# Tuning a nanobody against the phenol hydroxylase P0 protein

The surface this nanobody covered on its target, the bacterial phenol hydroxylase P0 protein, was a patch of beta strands flanked by a loop and a helix. Hydrophobic side chains lay there alongside several charged ones.

Target sequence: MNMQTTAPARFVKYVRVRSEPDARFVEFDFAINDPSLFVELIMPKDCFDVFCRRNEVVYMTEEQAEKNDEEAAKWRYGTEAELR

Starting nanobody: QVQLQESGGGLVQAGGSLRLSCAASGRISSNYIMGWFRQAPGKEREFVAAIMLSDGSTKYVDSVKGRFTISRDNSKNTVYLEMNSLKPEDTAVYYCGASLFLPLSGSGPSDDVYWGQGTQVTVSS

Modelled complex:
């Protein structure tokens, strides 16, 4: 299907918060366009709120987060001498 | 404008201890995070520890938990890294960073971070 759309921006910026809801350090994953290619960042809570608004972020879905966790688990188990 | 100066690096035998200092000149916003990073030859810079200037909350990379302690001295505008039970794998140039955010991975953004010049830590076996 060939459709022309008016797009505001070519980047979709994804966020996944890992810290507790009331944590002073907000620890989160940040990705542009591909949620699997994320970097981990930390920010003070107030700065995070501004960052999210300015970047018009999209939160990762549960499926995206779960897929990322499964890939990270492969790395942990594959790189450690597992007793398990 | 902020300038950071690390000190306290050196040569130490495995199992030994060192205390790194990072003195900041100029005013740093209380919303900033200060932290330590390290870079071994041929590797990307990696996060070690961070402390929130506003309330002293800390974060560590898993490989140093229980061995390293980050702290600050409010009166000296200085952040410290106490390194105990040092291993040869801890050998690196240690950098102090200050920013509104810090990357936890070596591929994270670093252009918005004030960096020090670095101090060499060498752990011999």

Every effect below came from a computed assessment of a predicted structure, so neither structures nor outcomes were measured. A script chose the mutations, and each round was compared with the parent sequence, meaning the best design up to that point. Numbering is sequential along each chain and follows no antibody scheme.

## 1. Isoleucine 33 to asparagine

The predicted outcome of mutating CDR1 isoleucine 33 to asparagine was a loss of binding. The mutation replaced a hydrocarbon with a polar amide, but neither the starting nanobody nor the variant could be placed reliably on the target, so contacts could not explain the loss. Ile33 stayed.

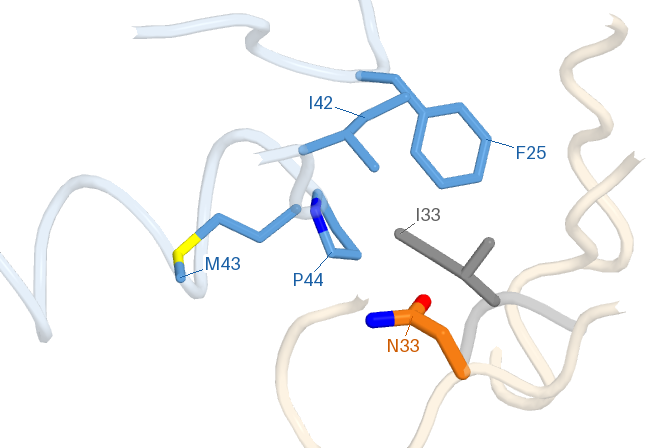
Isoleucine 33 to asparagine, with the old side chain in gray, the new one in orange, and target Phe25, Ile42, Met43 and Pro44 in blue. The close-ups each come from a single predicted structure, whose polar contacts are dashed; the text follows the consensus of the predictions, so the two can differ.

## 2. Isoleucine 51 to valine and methionine 52 to isoleucine

With isoleucine 51 mutated to valine and methionine 52 to isoleucine, both in CDR2, binding was expected to improve. A credible pose emerged, with Ile52 resting against target Arg24, Phe25 and Pro44, while Val51 only grazed Phe25. A compact, branched side chain plausibly suited the aromatic and proline rings better than flexible methionine, although neither mutation was tested alone. Both entered the parent sequence.

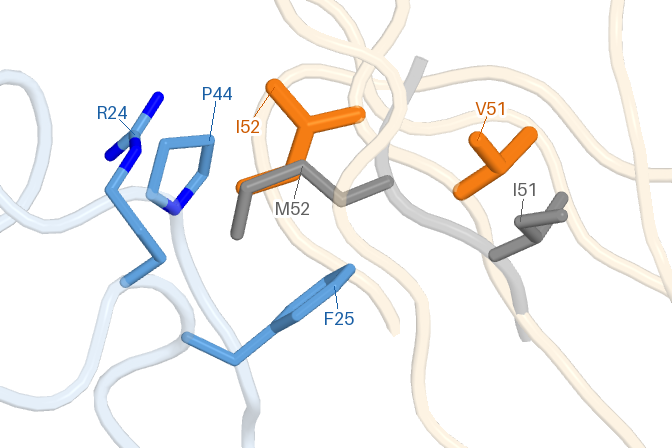
Isoleucine 51 to valine and methionine 52 to isoleucine, with target Arg24, Phe25 and Pro44.

## 3. Asparagine 31 to glutamine and proline 109 to valine

Binding-wise, the variant combining asparagine 31 to glutamine and proline 109 to valine was predicted to be about unchanged. Either amide at CDR1 position 31 just brushed target Pro44 and Cys47. In CDR3, Pro109 had sat against target Val39 and Leu41, which valine touched more lightly. Both positions seemed tolerant of modest changes, and neither mutation was kept.

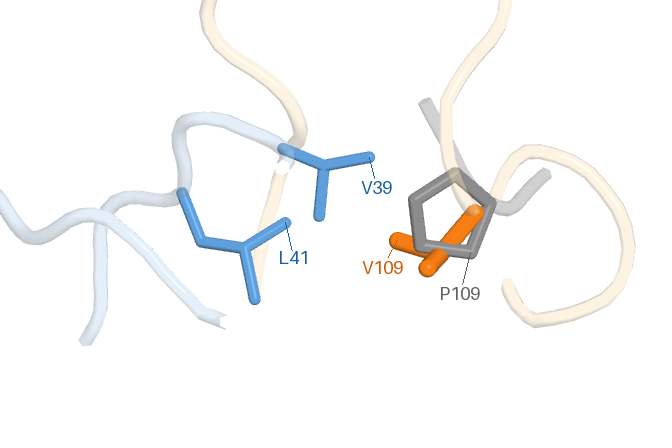
Proline 109 to valine, with target Val39 and Leu41.

## 4. Asparagine 31 to phenylalanine and isoleucine 52 to glutamine

Mutating asparagine 31 to phenylalanine and isoleucine 52 to glutamine gave a computed loss of binding. Phe31 scarcely reached target Cys47. Gln52 still lay against target Phe25 and Pro44, but exchanged packing with Arg24 for a hydrogen bond to its backbone, and binder Ala50 loosened from Phe25. The polar bond may have been a poor trade for hydrophobic contact, though Phe31 could also have contributed. Both were dropped.

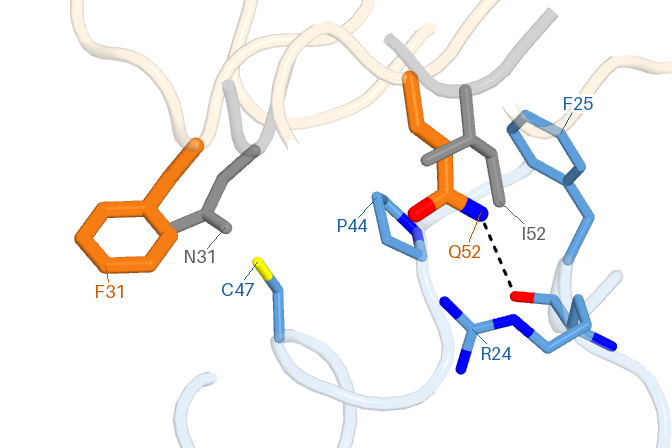
Asparagine 31 to phenylalanine and isoleucine 52 to glutamine, with target Arg24, Phe25, Pro44 and Cys47.

## 5. Phenylalanine 101 to methionine and leucine 104 to aspartate

With phenylalanine 101 changed to methionine and leucine 104 to aspartate in CDR3, binding was expected to be severely compromised. Phe101 had covered target Leu41 and Met43. Leu104 had lain against target Glu27, Glu40 and Ile42, sharing a backbone hydrogen bond with Glu40. The variant had no reliable placement and was discarded. Aspartate was probably repelled by the glutamates, but losing the aromatic ring may also have hurt.

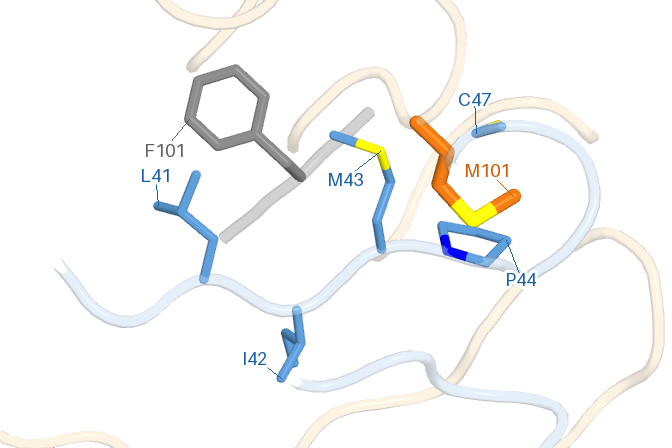
Phenylalanine 101 to methionine, overlaid on the parent pose, with target Leu41, Ile42 and Met43.

## 6. Alanine 50 to methionine

In predicted binding, the alanine 50 to methionine variant was impaired. Ala50 in CDR2 had contacted target Phe25, and methionine reached Ile42 as well. Binder Ser57 and Lys59 gained contact with target Phe25 and Glu27, respectively, but binder Ile33 lost its packing with Phe25 and Ile42, and framework Phe47 came away from Ile42. The longer side chain seemed to crowd out useful neighbors, so alanine stayed.

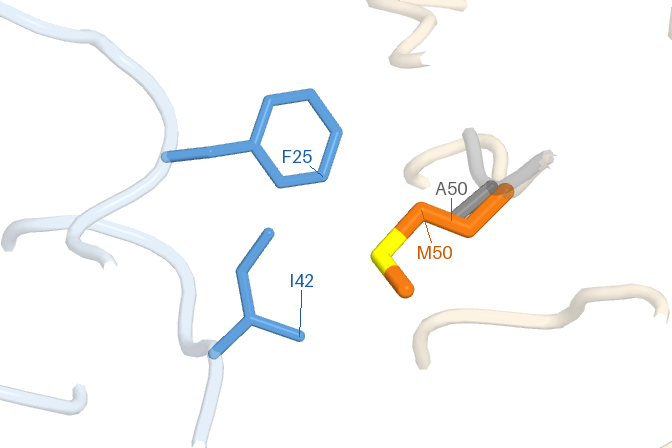
Alanine 50 to methionine, with target Phe25 and Ile42.

## 7. Aspartate 55 to glutamate

The modelled outcome of aspartate 55 to glutamate in CDR2 was no real change in binding. Both acids formed a salt bridge with target Arg24, and glutamate also leaned against it. The charge likely mattered more than the length of the side chain. Asp55 was retained.

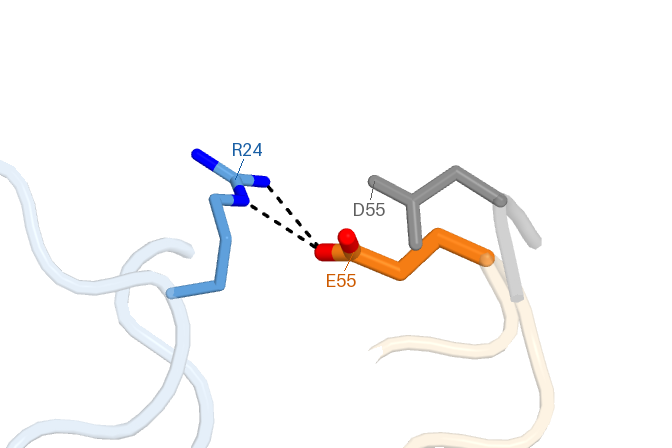
Aspartate 55 to glutamate, with target Arg24.

## 8. Isoleucine 33 to leucine

With isoleucine 33 mutated to leucine, binding was predicted to improve. Leucine kept the contacts with target Phe25, Ile42 and Pro44 but gave up Met43, while binder Ala50 eased off Phe25. The contacts alone did not explain the gain, though branching farther from the backbone may have fitted this hydrophobic patch better. Leu33 joined the parent sequence.

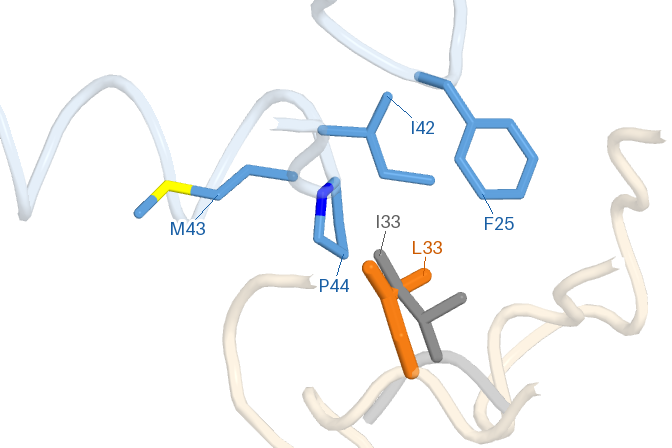
Isoleucine 33 to leucine, with target Phe25, Ile42, Met43 and Pro44.

## 9. Isoleucine 52 to histidine and threonine 58 to isoleucine

Binding-wise, the variant with isoleucine 52 to histidine and threonine 58 to isoleucine was predicted to be badly impaired. Ile52 had spanned target Arg24, Phe25 and Pro44, whereas Thr58 had only skimmed Phe25. No dependable pose remained, and the pair was rejected. As in round 4, a polar residue at position 52 was the likelier cause, but it was not isolated.

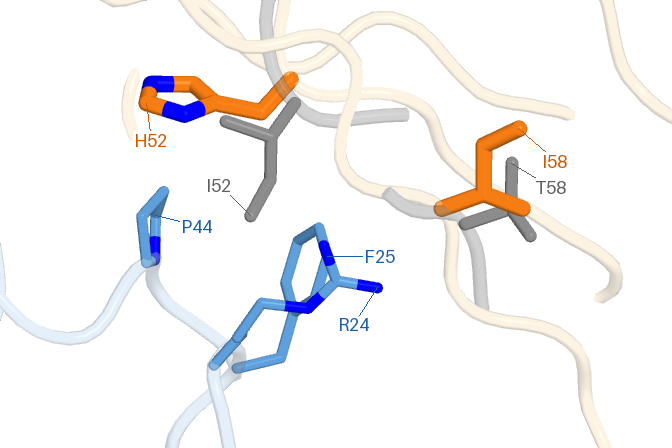
Isoleucine 52 to histidine and threonine 58 to isoleucine, with target Arg24, Phe25 and Pro44.

## 10. Alanine 50 to glutamate

Alanine 50 to glutamate produced a large predicted loss of binding. Alanine had lightly touched target Phe25 and Ile42, and the variant could not be positioned with confidence. Glutamate presumably added the cost of burying a charge to the crowding suspected with methionine. Ala50 stayed.

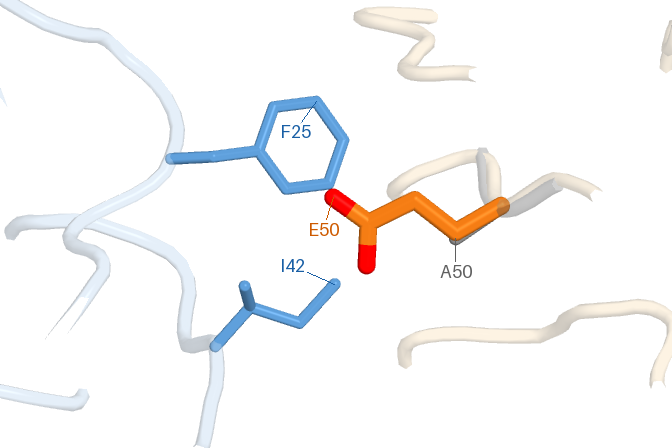
Alanine 50 to glutamate, overlaid on the parent pose, with target Phe25 and Ile42.

## 11. Valine 113 to isoleucine

With valine 113 changed to isoleucine in CDR3, binding was expected to improve. Neither residue touched the target consistently, and binder Leu104 lost its packing against target Leu41, so the contacts offered no explanation. An indirect effect on the shape of the loop was possible. Ile113 was carried forward.

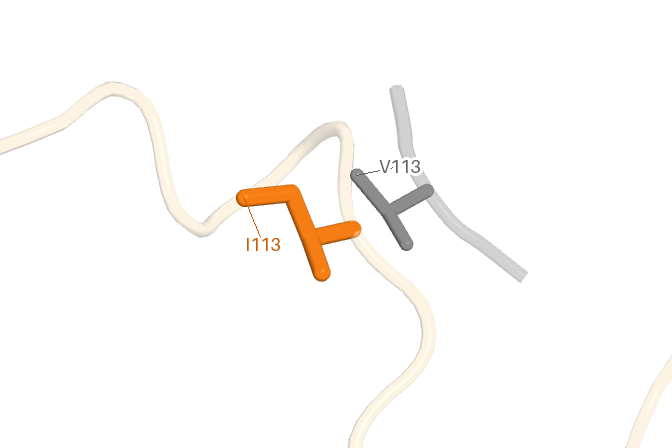
Valine 113 to isoleucine, with no target residue near enough to draw.

## 12. Leucine 33 to tyrosine

In computed binding, the leucine 33 to tyrosine variant was heavily impaired. Leucine had nestled among target Phe25, Ile42 and Pro44, while tyrosine yielded no trustworthy pose. Its ring and hydroxyl were probably too bulky and polar for that space. Leu33 remained.

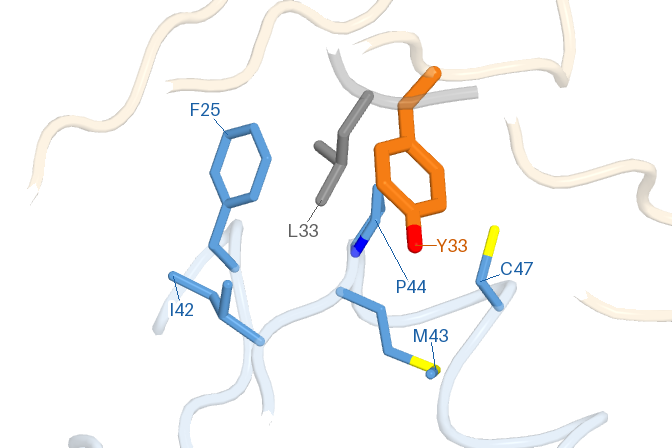
Leucine 33 to tyrosine, with target Phe25, Ile42, Met43, Pro44 and Cys47.

## 13. Alanine 50 to leucine and proline 109 to tryptophan

The predicted outcome of alanine 50 to leucine plus proline 109 to tryptophan was a large loss of binding. Leu50 pressed on target Ile42, and Trp109 met target Phe30 and Val39 where proline had met Leu41. Binder Ser105 gained a hydrogen bond to the backbone of target Glu40.

However, binder Leu33, Phe47 and Ile52 lost their packing with target Phe25, Ile42 and Arg24, respectively. This resembled round 6 and suggested crowding at position 50, though tryptophan may have added to it. Neither mutation was kept.

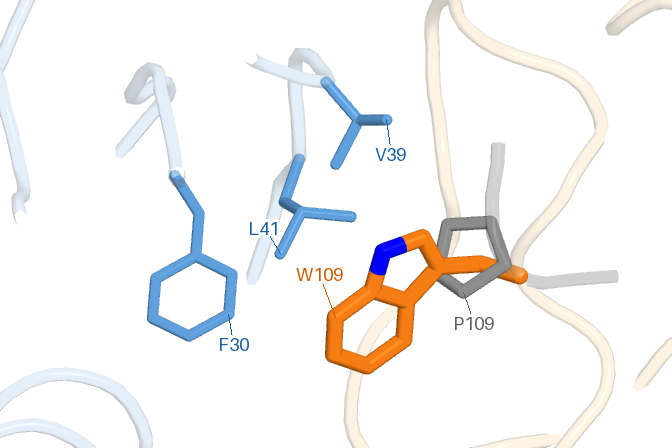
Proline 109 to tryptophan, with target Phe30, Val39 and Leu41.

## 14. Leucine 102 to histidine

With leucine 102 mutated to histidine in CDR3, binding was expected to suffer greatly. Leu102 had rested on target Ile42, and their backbones had been hydrogen bonded. Histidine could in principle make the same bond, so the lack of a convincing pose suggested that the pairing needed a hydrophobic side chain too. The mutation was discarded.

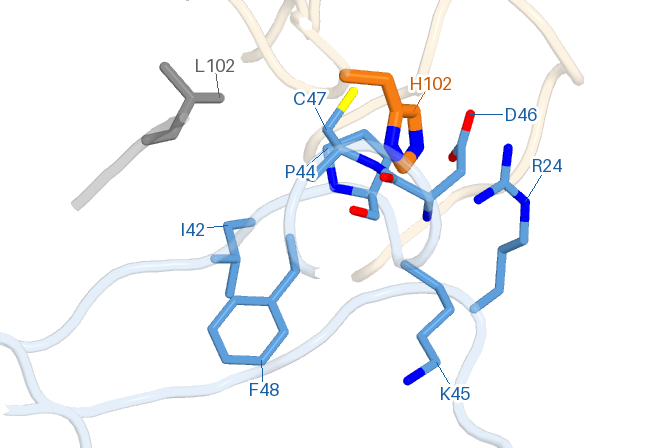
Leucine 102 to histidine, overlaid on the parent pose, with target residues including Arg24, Ile42 and Pro44.

## 15. Leucine 33 to isoleucine

Binding-wise, reverting leucine 33 to isoleucine left the nanobody impaired in the prediction. Isoleucine regained target Met43, and binder Ala50 and Ser57 picked up target Phe25 and Arg24, respectively, while binder Lys59 lost packing with target Glu27. The result agreed with round 8 and showed that added contacts need not mean a better fit. Leu33 stayed.

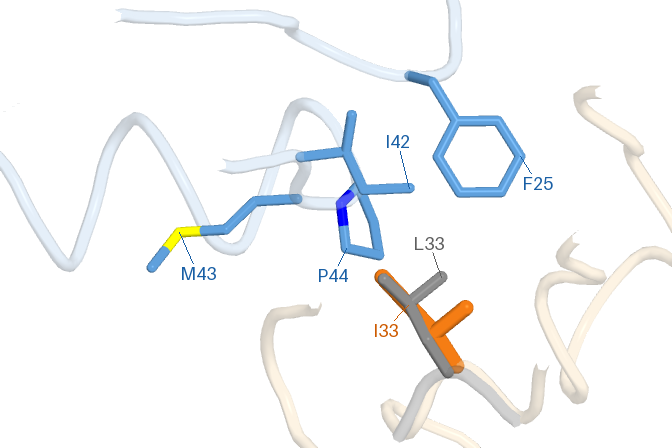
Leucine 33 to isoleucine, with target Phe25, Ile42, Met43 and Pro44.

## 16. Leucine 100 to tyrosine and leucine 102 to phenylalanine

Mutating leucine 100 to tyrosine and leucine 102 to phenylalanine brought a predicted gain in binding. Leu100 had only grazed target Ile42, Met43 and Pro44, whereas tyrosine settled against Met43 and Cys47. Phe102 preserved both the packing and the backbone bond with target Ile42. Binder Asn31, Ala50 and Ser57 also closed onto target Cys47, Phe25 and Arg24, respectively.

The rings plausibly covered the hydrophobic surface more fully, although their separate contributions were unknown. Both entered the parent sequence.

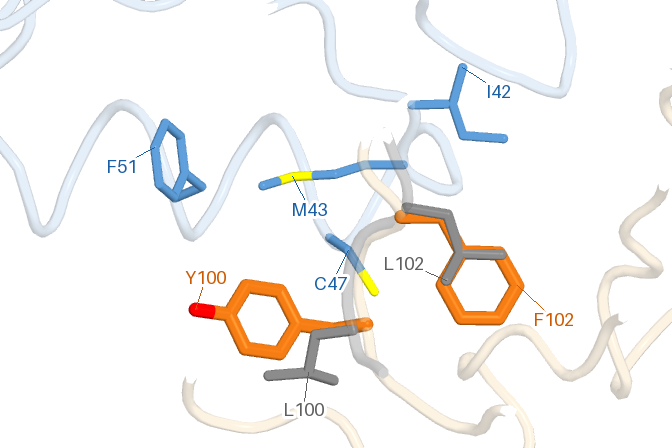
Leucine 100 to tyrosine and leucine 102 to phenylalanine, with target Ile42, Met43, Cys47 and Phe51.

## 17. Aspartate 55 to glutamate and leucine 104 to histidine

With aspartate 55 changed to glutamate and leucine 104 to histidine, binding was predicted to fall sharply. Asp55 had paired with target Arg24, and Leu104 had lain against target Glu40 and Ile42 while bonding to the Glu40 backbone. The variant lacked a reliable pose and was dropped. Since Glu55 alone had been neutral in an earlier parent sequence, losing the hydrophobic Leu104 was the probable cause.

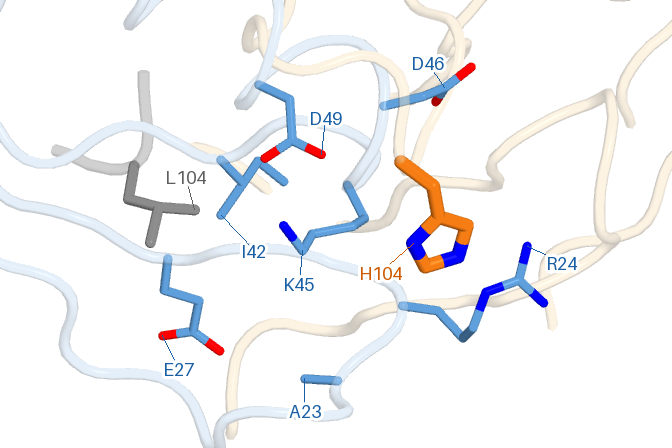
Leucine 104 to histidine, overlaid on the parent pose, with target residues including Arg24, Glu27 and Ile42.

## 18. Asparagine 31 to serine and proline 109 to leucine

In modelled binding, the variant with asparagine 31 to serine and proline 109 to leucine was essentially unchanged. Asn31 had rested on target Cys47, while serine merely brushed Pro44, Asp46 and Cys47. Leu109 held target Leu41 but not Val39, and binder Ser54 gained a hydrogen bond to target Arg24. These small shifts may have balanced out, and neither mutation was adopted.

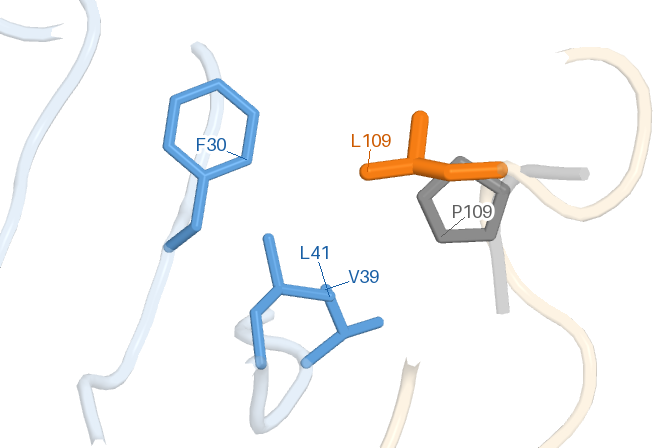
Proline 109 to leucine, with target Phe30, Val39 and Leu41.

## The resulting design

The best design came from round 16. It differed from the start by Leu33, Val51, Ile52, Tyr100, Phe102 and Ile113, and it had a confidently modelled interface and far better predicted binding.

Final nanobody: QVQLQESGGGLVQAGGSLRLSCAASGRISSNYLMGWFRQAPGKEREFVAAVILSDGSTKYVDSVKGRFTISRDNSKNTVYLEMNSLKPEDTAVYYCGASYFFPLSGSGPSDDIYWGQGTQVTVSS

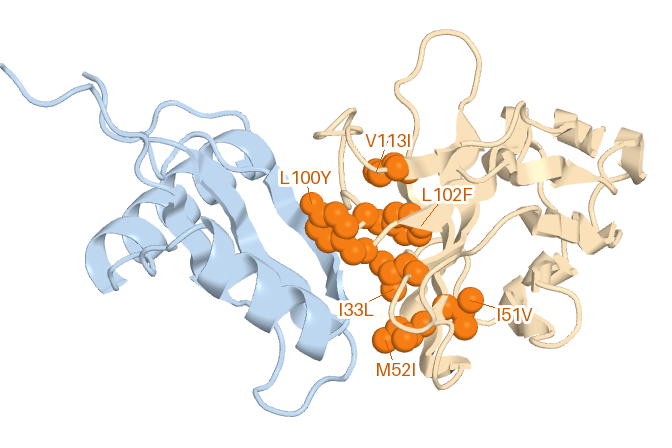
The whole final complex, with the target in pale blue, the binder in pale orange, and side chains that differ from the start as orange spheres.

## What this target wanted from a binder

The predictions favored close hydrophobic cover over target Phe25, Ile42 and Pro44. On the binder, that meant leucine at 33, an aliphatic residue such as isoleucine at 52, and a small alanine at 50, which appeared to leave room for Leu33 and framework Phe47.

In CDR3, they favored hydrophobic residues at 102 and 104, whose backbones bonded to the target strand at Ile42 and Glu40, together with aromatics at 100 and 101 over target Leu41, Met43 and Cys47. Charges fitted where they had partners: either acid at binder position 55 faced target Arg24, and binder Lys59, which was never varied, formed a salt bridge with target Glu27. Binder positions 31 and 109 tolerated modest changes, and isoleucine was preferred at 113 despite making no steady contact.

The clearest things to avoid were bulk or charge at 50, tyrosine or asparagine at 33, and histidine at 102. Polar residues at 52 and 104 also looked unfavorable in the predictions, although that evidence came from paired mutations.